Side-chain changes in a minibinder against a Pseudomonas GIY-YIG protein

The target was a Pseudomonas protein of the GIY-YIG nuclease family, or possibly one domain of it.

Target sequence: MKFYRFDPQKLVMPVMHDVQVDSDLVGLILQARPKDCIVLAGWDARAQIGNVSAFGIVMTVDQASGRAKILWRETDITLRPSSSGRRYWEQTKHWFAFAPDVVNRYGLPDLHAEYFPDIAGFDIPVPPPPVRSVSQPSSSPTGGYVYVIRSKLGFKIGKTIHLKARTRLFEVKLPFPISLEHYAWFDDYTYAERSLHLAYQAKRLEGEWFDLDASDLKQIKTLGKSVPVAGL

Starting minibinder, 74 residues: SEEAEYYLKSNVLSEDDKEFLRRLIREYTRKHGSPEKIEKQKSTLAEFIAMAPFFGVSVKFALRRGMKYVEENE

The predicted pose of the binder on its target:
Amino acid sequence: MKFYRFDPQKLVMPVMHDVQVDSDLVGLILQARPKDCIVLAGWDARAQIGNVSAFGIVMTVDQASGRAKILWRETDITLRPSSSGRRYWEQTKHWFAFAPDVVNRYGLPDLHAEYFPDIAGFDIPVPPPPVRSVSQPSSSPTGGYVYVIRSKLGFKIGKTIHLKARTRLFEVKLPFPISLEHYAWFDDYTYAERSLHLAYQAKRLEGEWFDLDASDLKQIKTLGKSVPVAGL
Amino acid sequence: SEEAEYYLKSNVLSEDDKEFLRRLIREYTRKHGSPEKIEKQKSTLAEFIAMAPFFGVSVKFALRRGMKYVEENE
């Protein structure tokens, strides 16, 4: 059993029972296996502590879709790293594996047994290893917009820092009808776009174009921050 | 028919894309009994072909989407 820290701000979907976790966990999912534990912890730079909001047990892994079924249990636990350990929290972008000595120092196996006393010995099907490379989170996250374009060809999921300039380009250079279906701000917009592309990979048509339905659009519209752009 | 010959003779389509279009028309005619709806919607299909370079997609993708649009609409 391995323990991984995961940043709650990088989850595309909220913590829920039977939650599918987006593409950031896709990179972790290539390493994580059924029965591994996810320590869902934010970094408080002022207090220099990790605030653990949930423990998750990996139930199943679907590497083709980049999703995992995770059993979550909410917590309110503080992890106080050593001076050398703090650099992992500050330098590691979205996730890292706890080293064995750190796992023991925090008592993570005892905490896990305390939160999941009923899970011991469960059998989880192990999917075949993936044959594809998975993109890693950005080393220096950049904020920006992820947008959805509706056309007769389908839906394009794209990213931009300059949404007004991008939509102006569509209106001026494209002689064909399109509409801006949705946009939202993300603190790591490259990761957000890649996560959406992976989450909807089964509906991919060609390149960045997808055959999204109304349910997909409703779900996408719940993600990110509403940061309006004048004139849109 | 003449409209299918127009698309097959067009400088817009490569020989490979023309063969793909012939296949799509045969599949449609087999399923629906007639190419008449394709012939009525030739300007719509031409629009989809013209969209390909602007949207950075292949002509074959545009043809497949155009045929689906014709099948699903008047």

The site was built mostly from strands and loops, including the target's Leu71 to Glu74, Ser151 to Lys156 and Leu174 to Ile178. Every structure and outcome here reflects how a prediction model saw the interface, and none came from a laboratory. Each round compared a variant with the incumbent, the best design up to that point. The first incumbent was the starting binder, which the model could not place reliably on the target.

Round 1 made Phe54Leu in the binder's third helix, and the change was predicted to be damaging. It replaced an aromatic ring with a smaller, branched side chain. Neither version had a dependable placement, so no contact could be blamed.

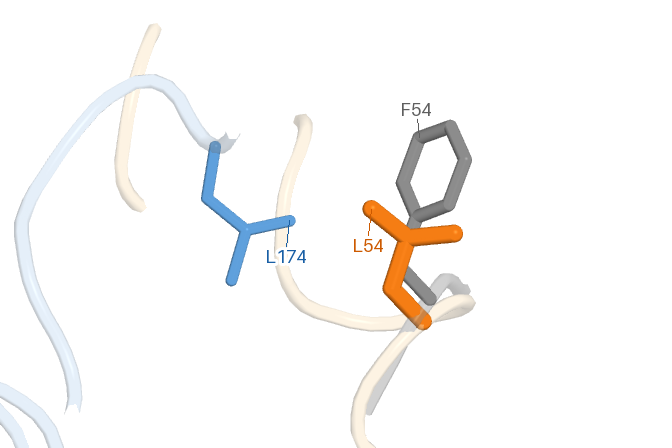
Phe54Leu near target Leu174, with the old binder overlaid on the new pose, the old side chain gray, the new one orange and the target blue. Throughout, dashed lines are the polar contacts of just the one model drawn; the text goes by what most predictions agree on, which may be fewer bonds.

In round 2, Glu47Arg, also in the third helix, decreased predicted affinity. This reversed a negative charge, but with the binder's position still uncertain, no charged partner could be identified.

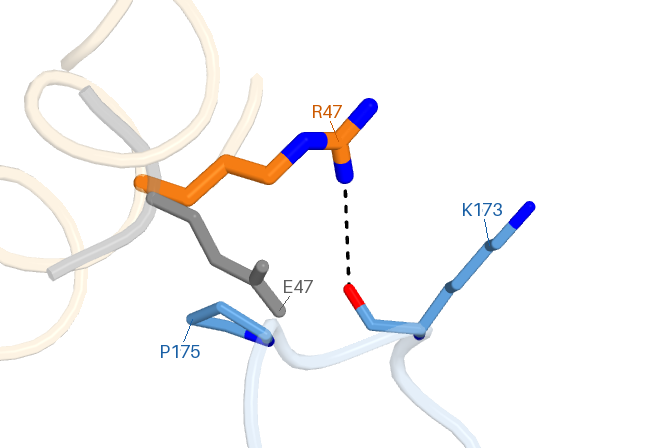
Glu47Arg near target Lys173 and Pro175, with the old binder overlaid on the new pose.

Round 3 tried Val57Arg in the loop after that helix, for a predicted loss. A compact hydrophobic residue became long and charged, and there was again no trustworthy structure to interpret.

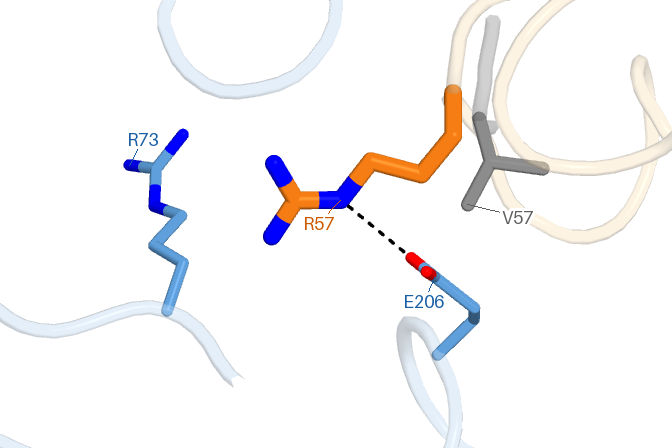
Val57Arg near target Arg73 and Glu206, with the old binder overlaid on the new pose.

Arg65Lys, in the binder's fourth helix, came in round 4 and was predicted to be damaging. Lysine kept the positive charge but lacked arginine's flat, hydrogen-bonding guanidinium group. The placement remained unresolved.

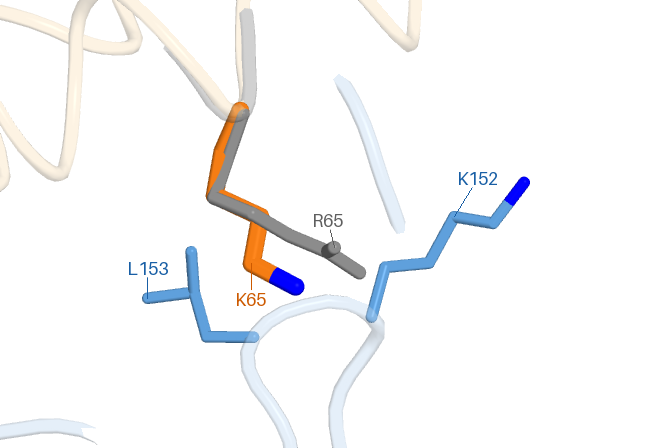
Arg65Lys near target Lys152 and Leu153, with the old binder overlaid on the new pose.

Round 5 made Arg65Tyr, and predicted affinity decreased. Neither another cation nor an aromatic ring had matched arginine, which suggested a preference for it, although no reliable contacts showed why.

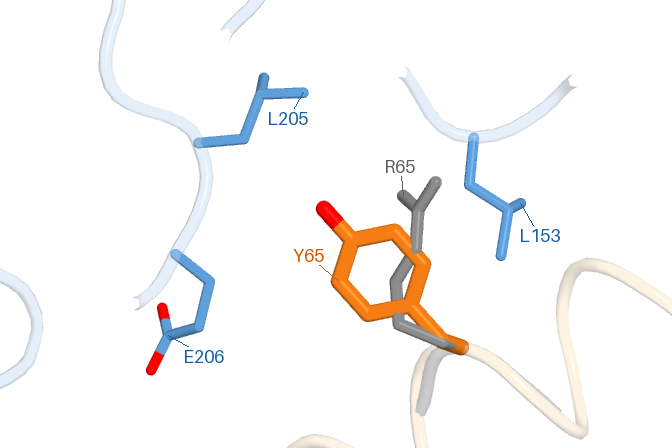
Arg65Tyr near target Leu153, Leu205 and Glu206, with the old binder overlaid on the new pose.

In round 6, Phe54Trp was predicted to be tolerated, faring about as well as the incumbent. The larger ring system left the binder's position in doubt, and phenylalanine was retained.

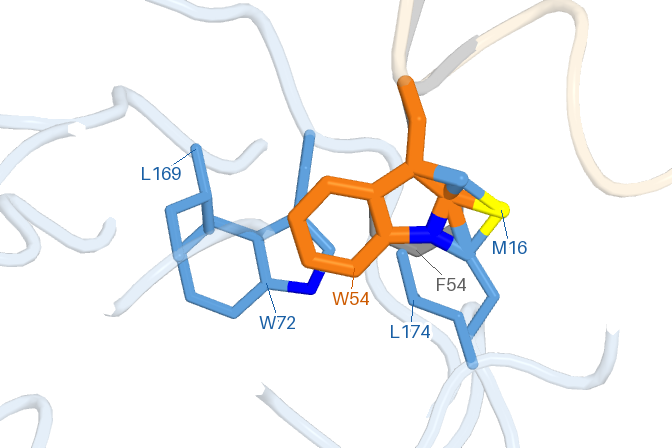
Phe54Trp near target Met16, Trp72, Leu169 and Leu174, with the old binder overlaid on the new pose.

Round 7 brought Gln41Met in the third helix, a predicted loss. A polar amide gave way to a nonpolar chain of similar length, with no firm interface to account for the result.

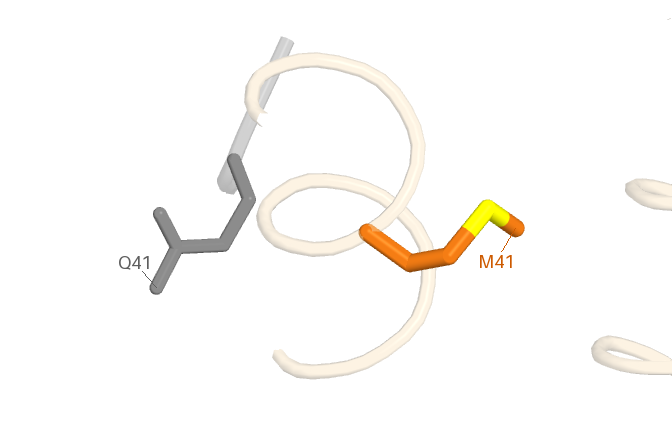
Gln41Met, with the old binder overlaid on the new pose and no target residue near enough to draw.

With Met51Ser in round 8, predicted affinity decreased. Serine removed most of a hydrophobic side chain from the third helix and is also less suited to helices, but the uncertain structures could not separate these explanations.

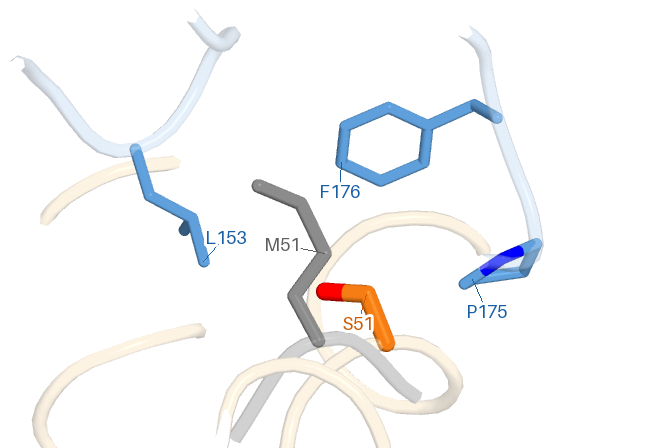
Met51Ser near target Leu153, Pro175 and Phe176, with the old binder overlaid on the new pose.

Round 9 tested Met51Leu, which was predicted to be damaging. Leucine is hydrophobic and favors helices, so methionine's reach and flexibility may have been what both replacements lacked. No dependable placement supported that inference, and the starting binder remained the incumbent.

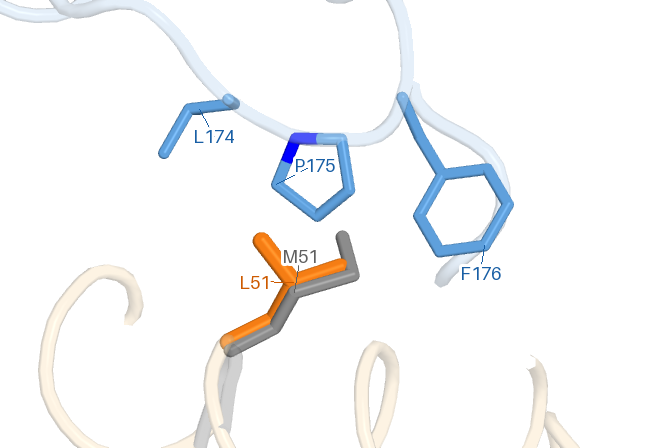
Met51Leu near target Leu174, Pro175 and Phe176, with the old binder overlaid on the new pose.

Round 10 made Tyr6Phe in the binder's first helix, and the change was predicted to be advantageous. The model now placed the binder with confidence, with Phe6 resting against the target's Met59. Removing the hydroxyl plausibly suited this nonpolar neighbor, since burying a polar group without a hydrogen-bond partner is costly. The tyrosine's own contacts were unknown, however. This variant became the incumbent.

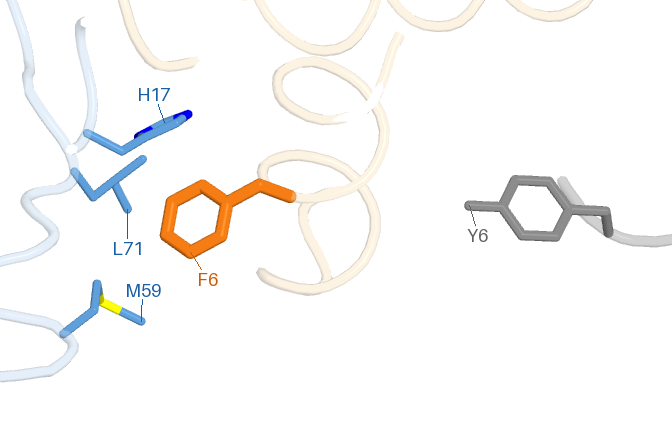
Tyr6Phe near target His17, Met59 and Leu71, with the old binder overlaid on the new pose.

Round 11 applied Phe54Trp to the new incumbent, giving a predicted loss. Phe54 had nestled among the target's Trp72, Leu169, Phe170, Leu174 and Phe176, with its backbone hydrogen-bonded to that of target Glu74. With tryptophan, the placement became unreliable again. The indole was probably too bulky for this hydrophobic pocket, a cost that could have gone unseen in round 6, when there was no settled interface to disturb.

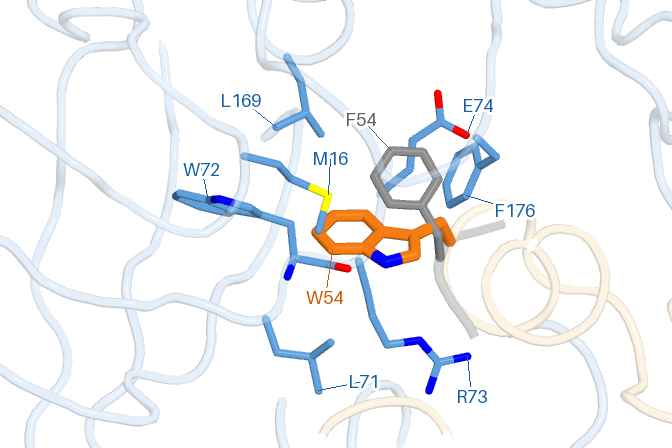
Phe54Trp overlaid on the earlier design's pose, near target Met16, Leu71, Trp72, Arg73, Glu74, Leu169 and Phe176.

In round 12, Ala4Ile in the first helix sharply decreased predicted affinity. Ala4 had only grazed the target's Pro175, and the isoleucine variant could not be placed with any certainty. A light contact need not mean spare room: the branched side chain may have crowded the proline or disturbed the binder's own helix.

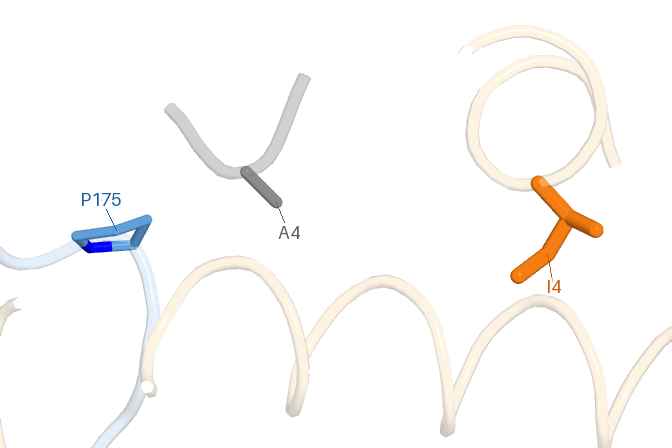
Ala4Ile overlaid on the earlier design's pose, near target Pro175.

Round 13 tried Val57Tyr, for a large predicted loss. The binder's loop valine had brushed the target's Leu153, Glu206 and Trp209, and with tyrosine the model lost confidence in the complex. Arginine had also fared poorly here, so this position seemed to need a compact side chain.

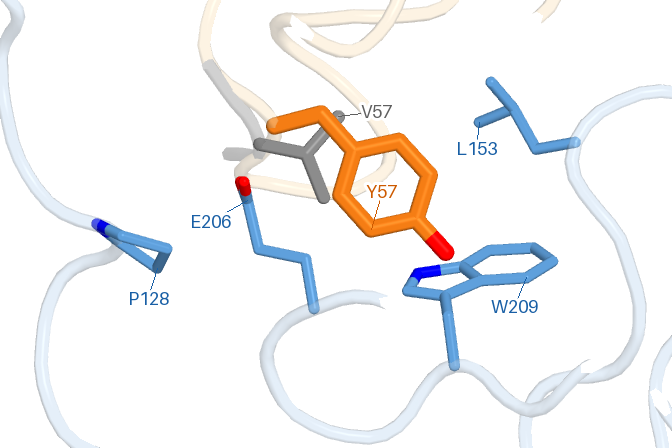
Val57Tyr overlaid on the earlier design's pose, near target Pro128, Leu153, Glu206 and Trp209.

Pro53Phe, in the third helix, came in round 14 and produced a large predicted gain. Pro53 had made a backbone hydrogen bond to the target's Arg73. Phe53 kept it and added packing against target Leu71 and Phe122. The ring probably covered hydrophobic surface beyond proline's reach, and removing proline may also have eased the helix. Elsewhere, binder Phe54 lost contact with target Phe170, and binder Glu2 came near the similarly charged target Asp18. The variant took over as incumbent.

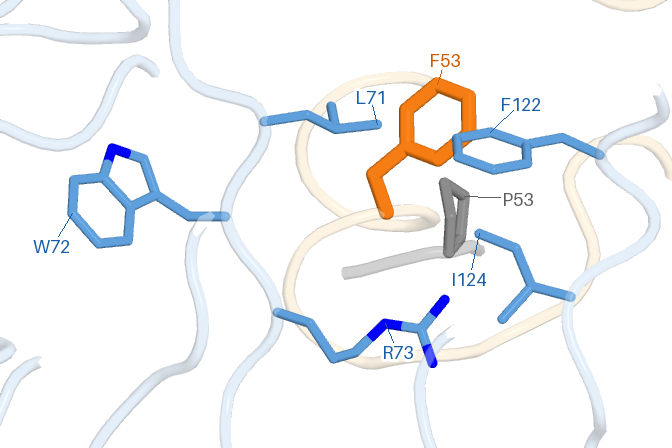
Pro53Phe near target Leu71, Trp72, Arg73, Phe122 and Ile124.

Round 15 made Phe54Leu in this background, and predicted affinity decreased. Leucine kept the packing on target Trp72 and Glu74 and the backbone hydrogen bond to Glu74, while adding a backbone bond to Trp72 and a contact with Met16. It no longer reached target Leu169, Leu174 or Phe176, and the binder's Phe55 also left Phe176. Binder Glu47 gained a contact with target Pro175, and Glu2 moved away from Asp18, but these shifts did not compensate. Leucine apparently underfilled the pocket that tryptophan had seemed to crowd, so Phe54 stayed.

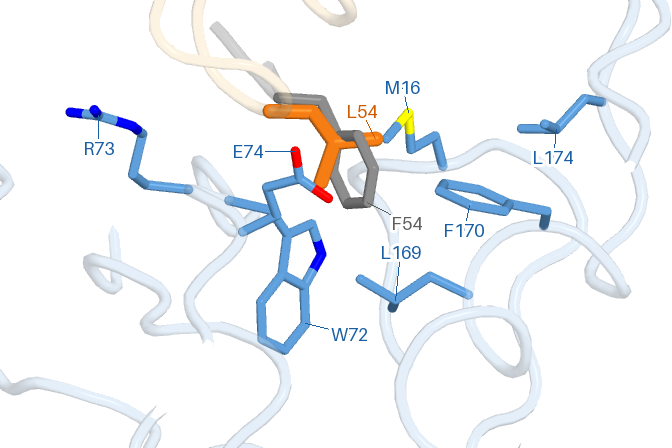
Phe54Leu near target Met16, Trp72, Arg73, Glu74, Leu169, Phe170 and Leu174.

Round 16 made Tyr69Gln in the binder's fourth helix, which was predicted to be advantageous. Tyrosine had lain against the target's Lys152, whereas glutamine made only glancing contact. The binder's Glu47 now packed against that lysine, so the ring's removal may have opened the way for an oppositely charged partner. Binder Tyr7 also gained a hydrogen bond to target His17, binder Val12 met target Leu71, and Glu2 withdrew from target Asp18. The benefit probably came from this wider adjustment, and the change was kept.

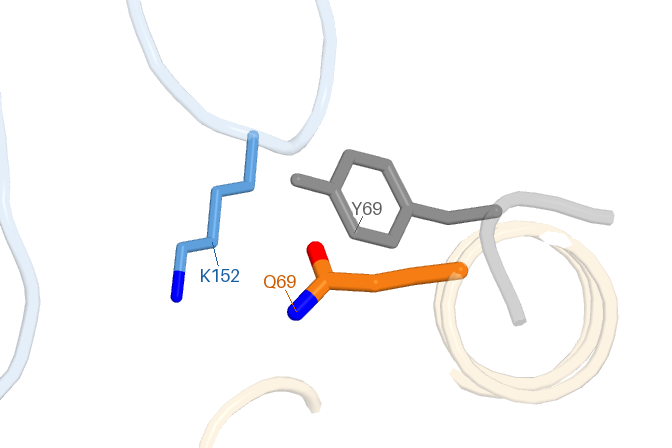
Tyr69Gln near target Lys152.

The best design overall carried Tyr6Phe/Pro53Phe/Tyr69Gln. It had a confidently modelled interface and showed a large predicted gain over the starting binder.

Final sequence: SEEAEFYLKSNVLSEDDKEFLRRLIREYTRKHGSPEKIEKQKSTLAEFIAMAFFFGVSVKFALRRGMKQVEENE

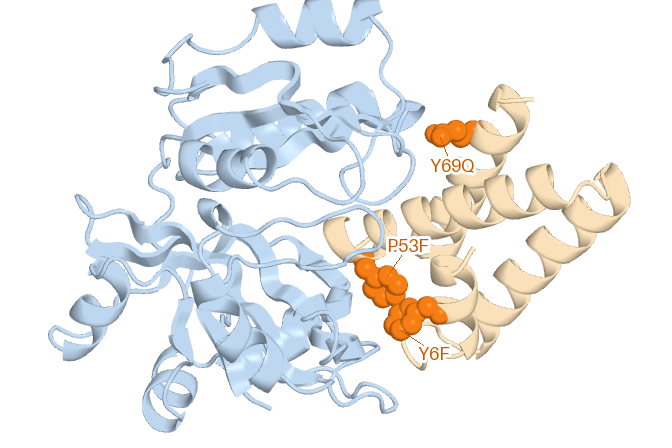
The final complex, with the target pale blue, the binder pale orange and the side chains that differ from the start as orange spheres.

For this target, the predictions favored a hydrophobic interface centered on the binder's third helix. Position 54 was best served by phenylalanine, lying against target Trp72, Leu169, Leu174 and Phe176, with backbone hydrogen bonds to Trp72 and Glu74. Phenylalanine also suited position 53, against target Leu71, and position 6, against target Met59 and Lys69. Flexible Met51 spanned target Lys152, Leu153 and Phe176. Binder Phe48, Phe55 and Phe61 extended the packing to target Leu153, Trp209 and Leu205 respectively, although no change tested them.

Around this core, the predictions favored specific polar partners: binder Glu47 in a salt bridge with target Lys152, binder Arg65 hydrogen-bonded to the backbone of target Leu153, and glutamine over tyrosine at binder position 69. They argued against added bulk at binder positions 4 and 57, leucine or tryptophan at 54, and a hydroxyl on the ring at 6. Charge reversal at 47 and the replacements tried at 41, 51 and 65 were also disfavored, though less informatively, because they were judged before the binder had a reliable placement.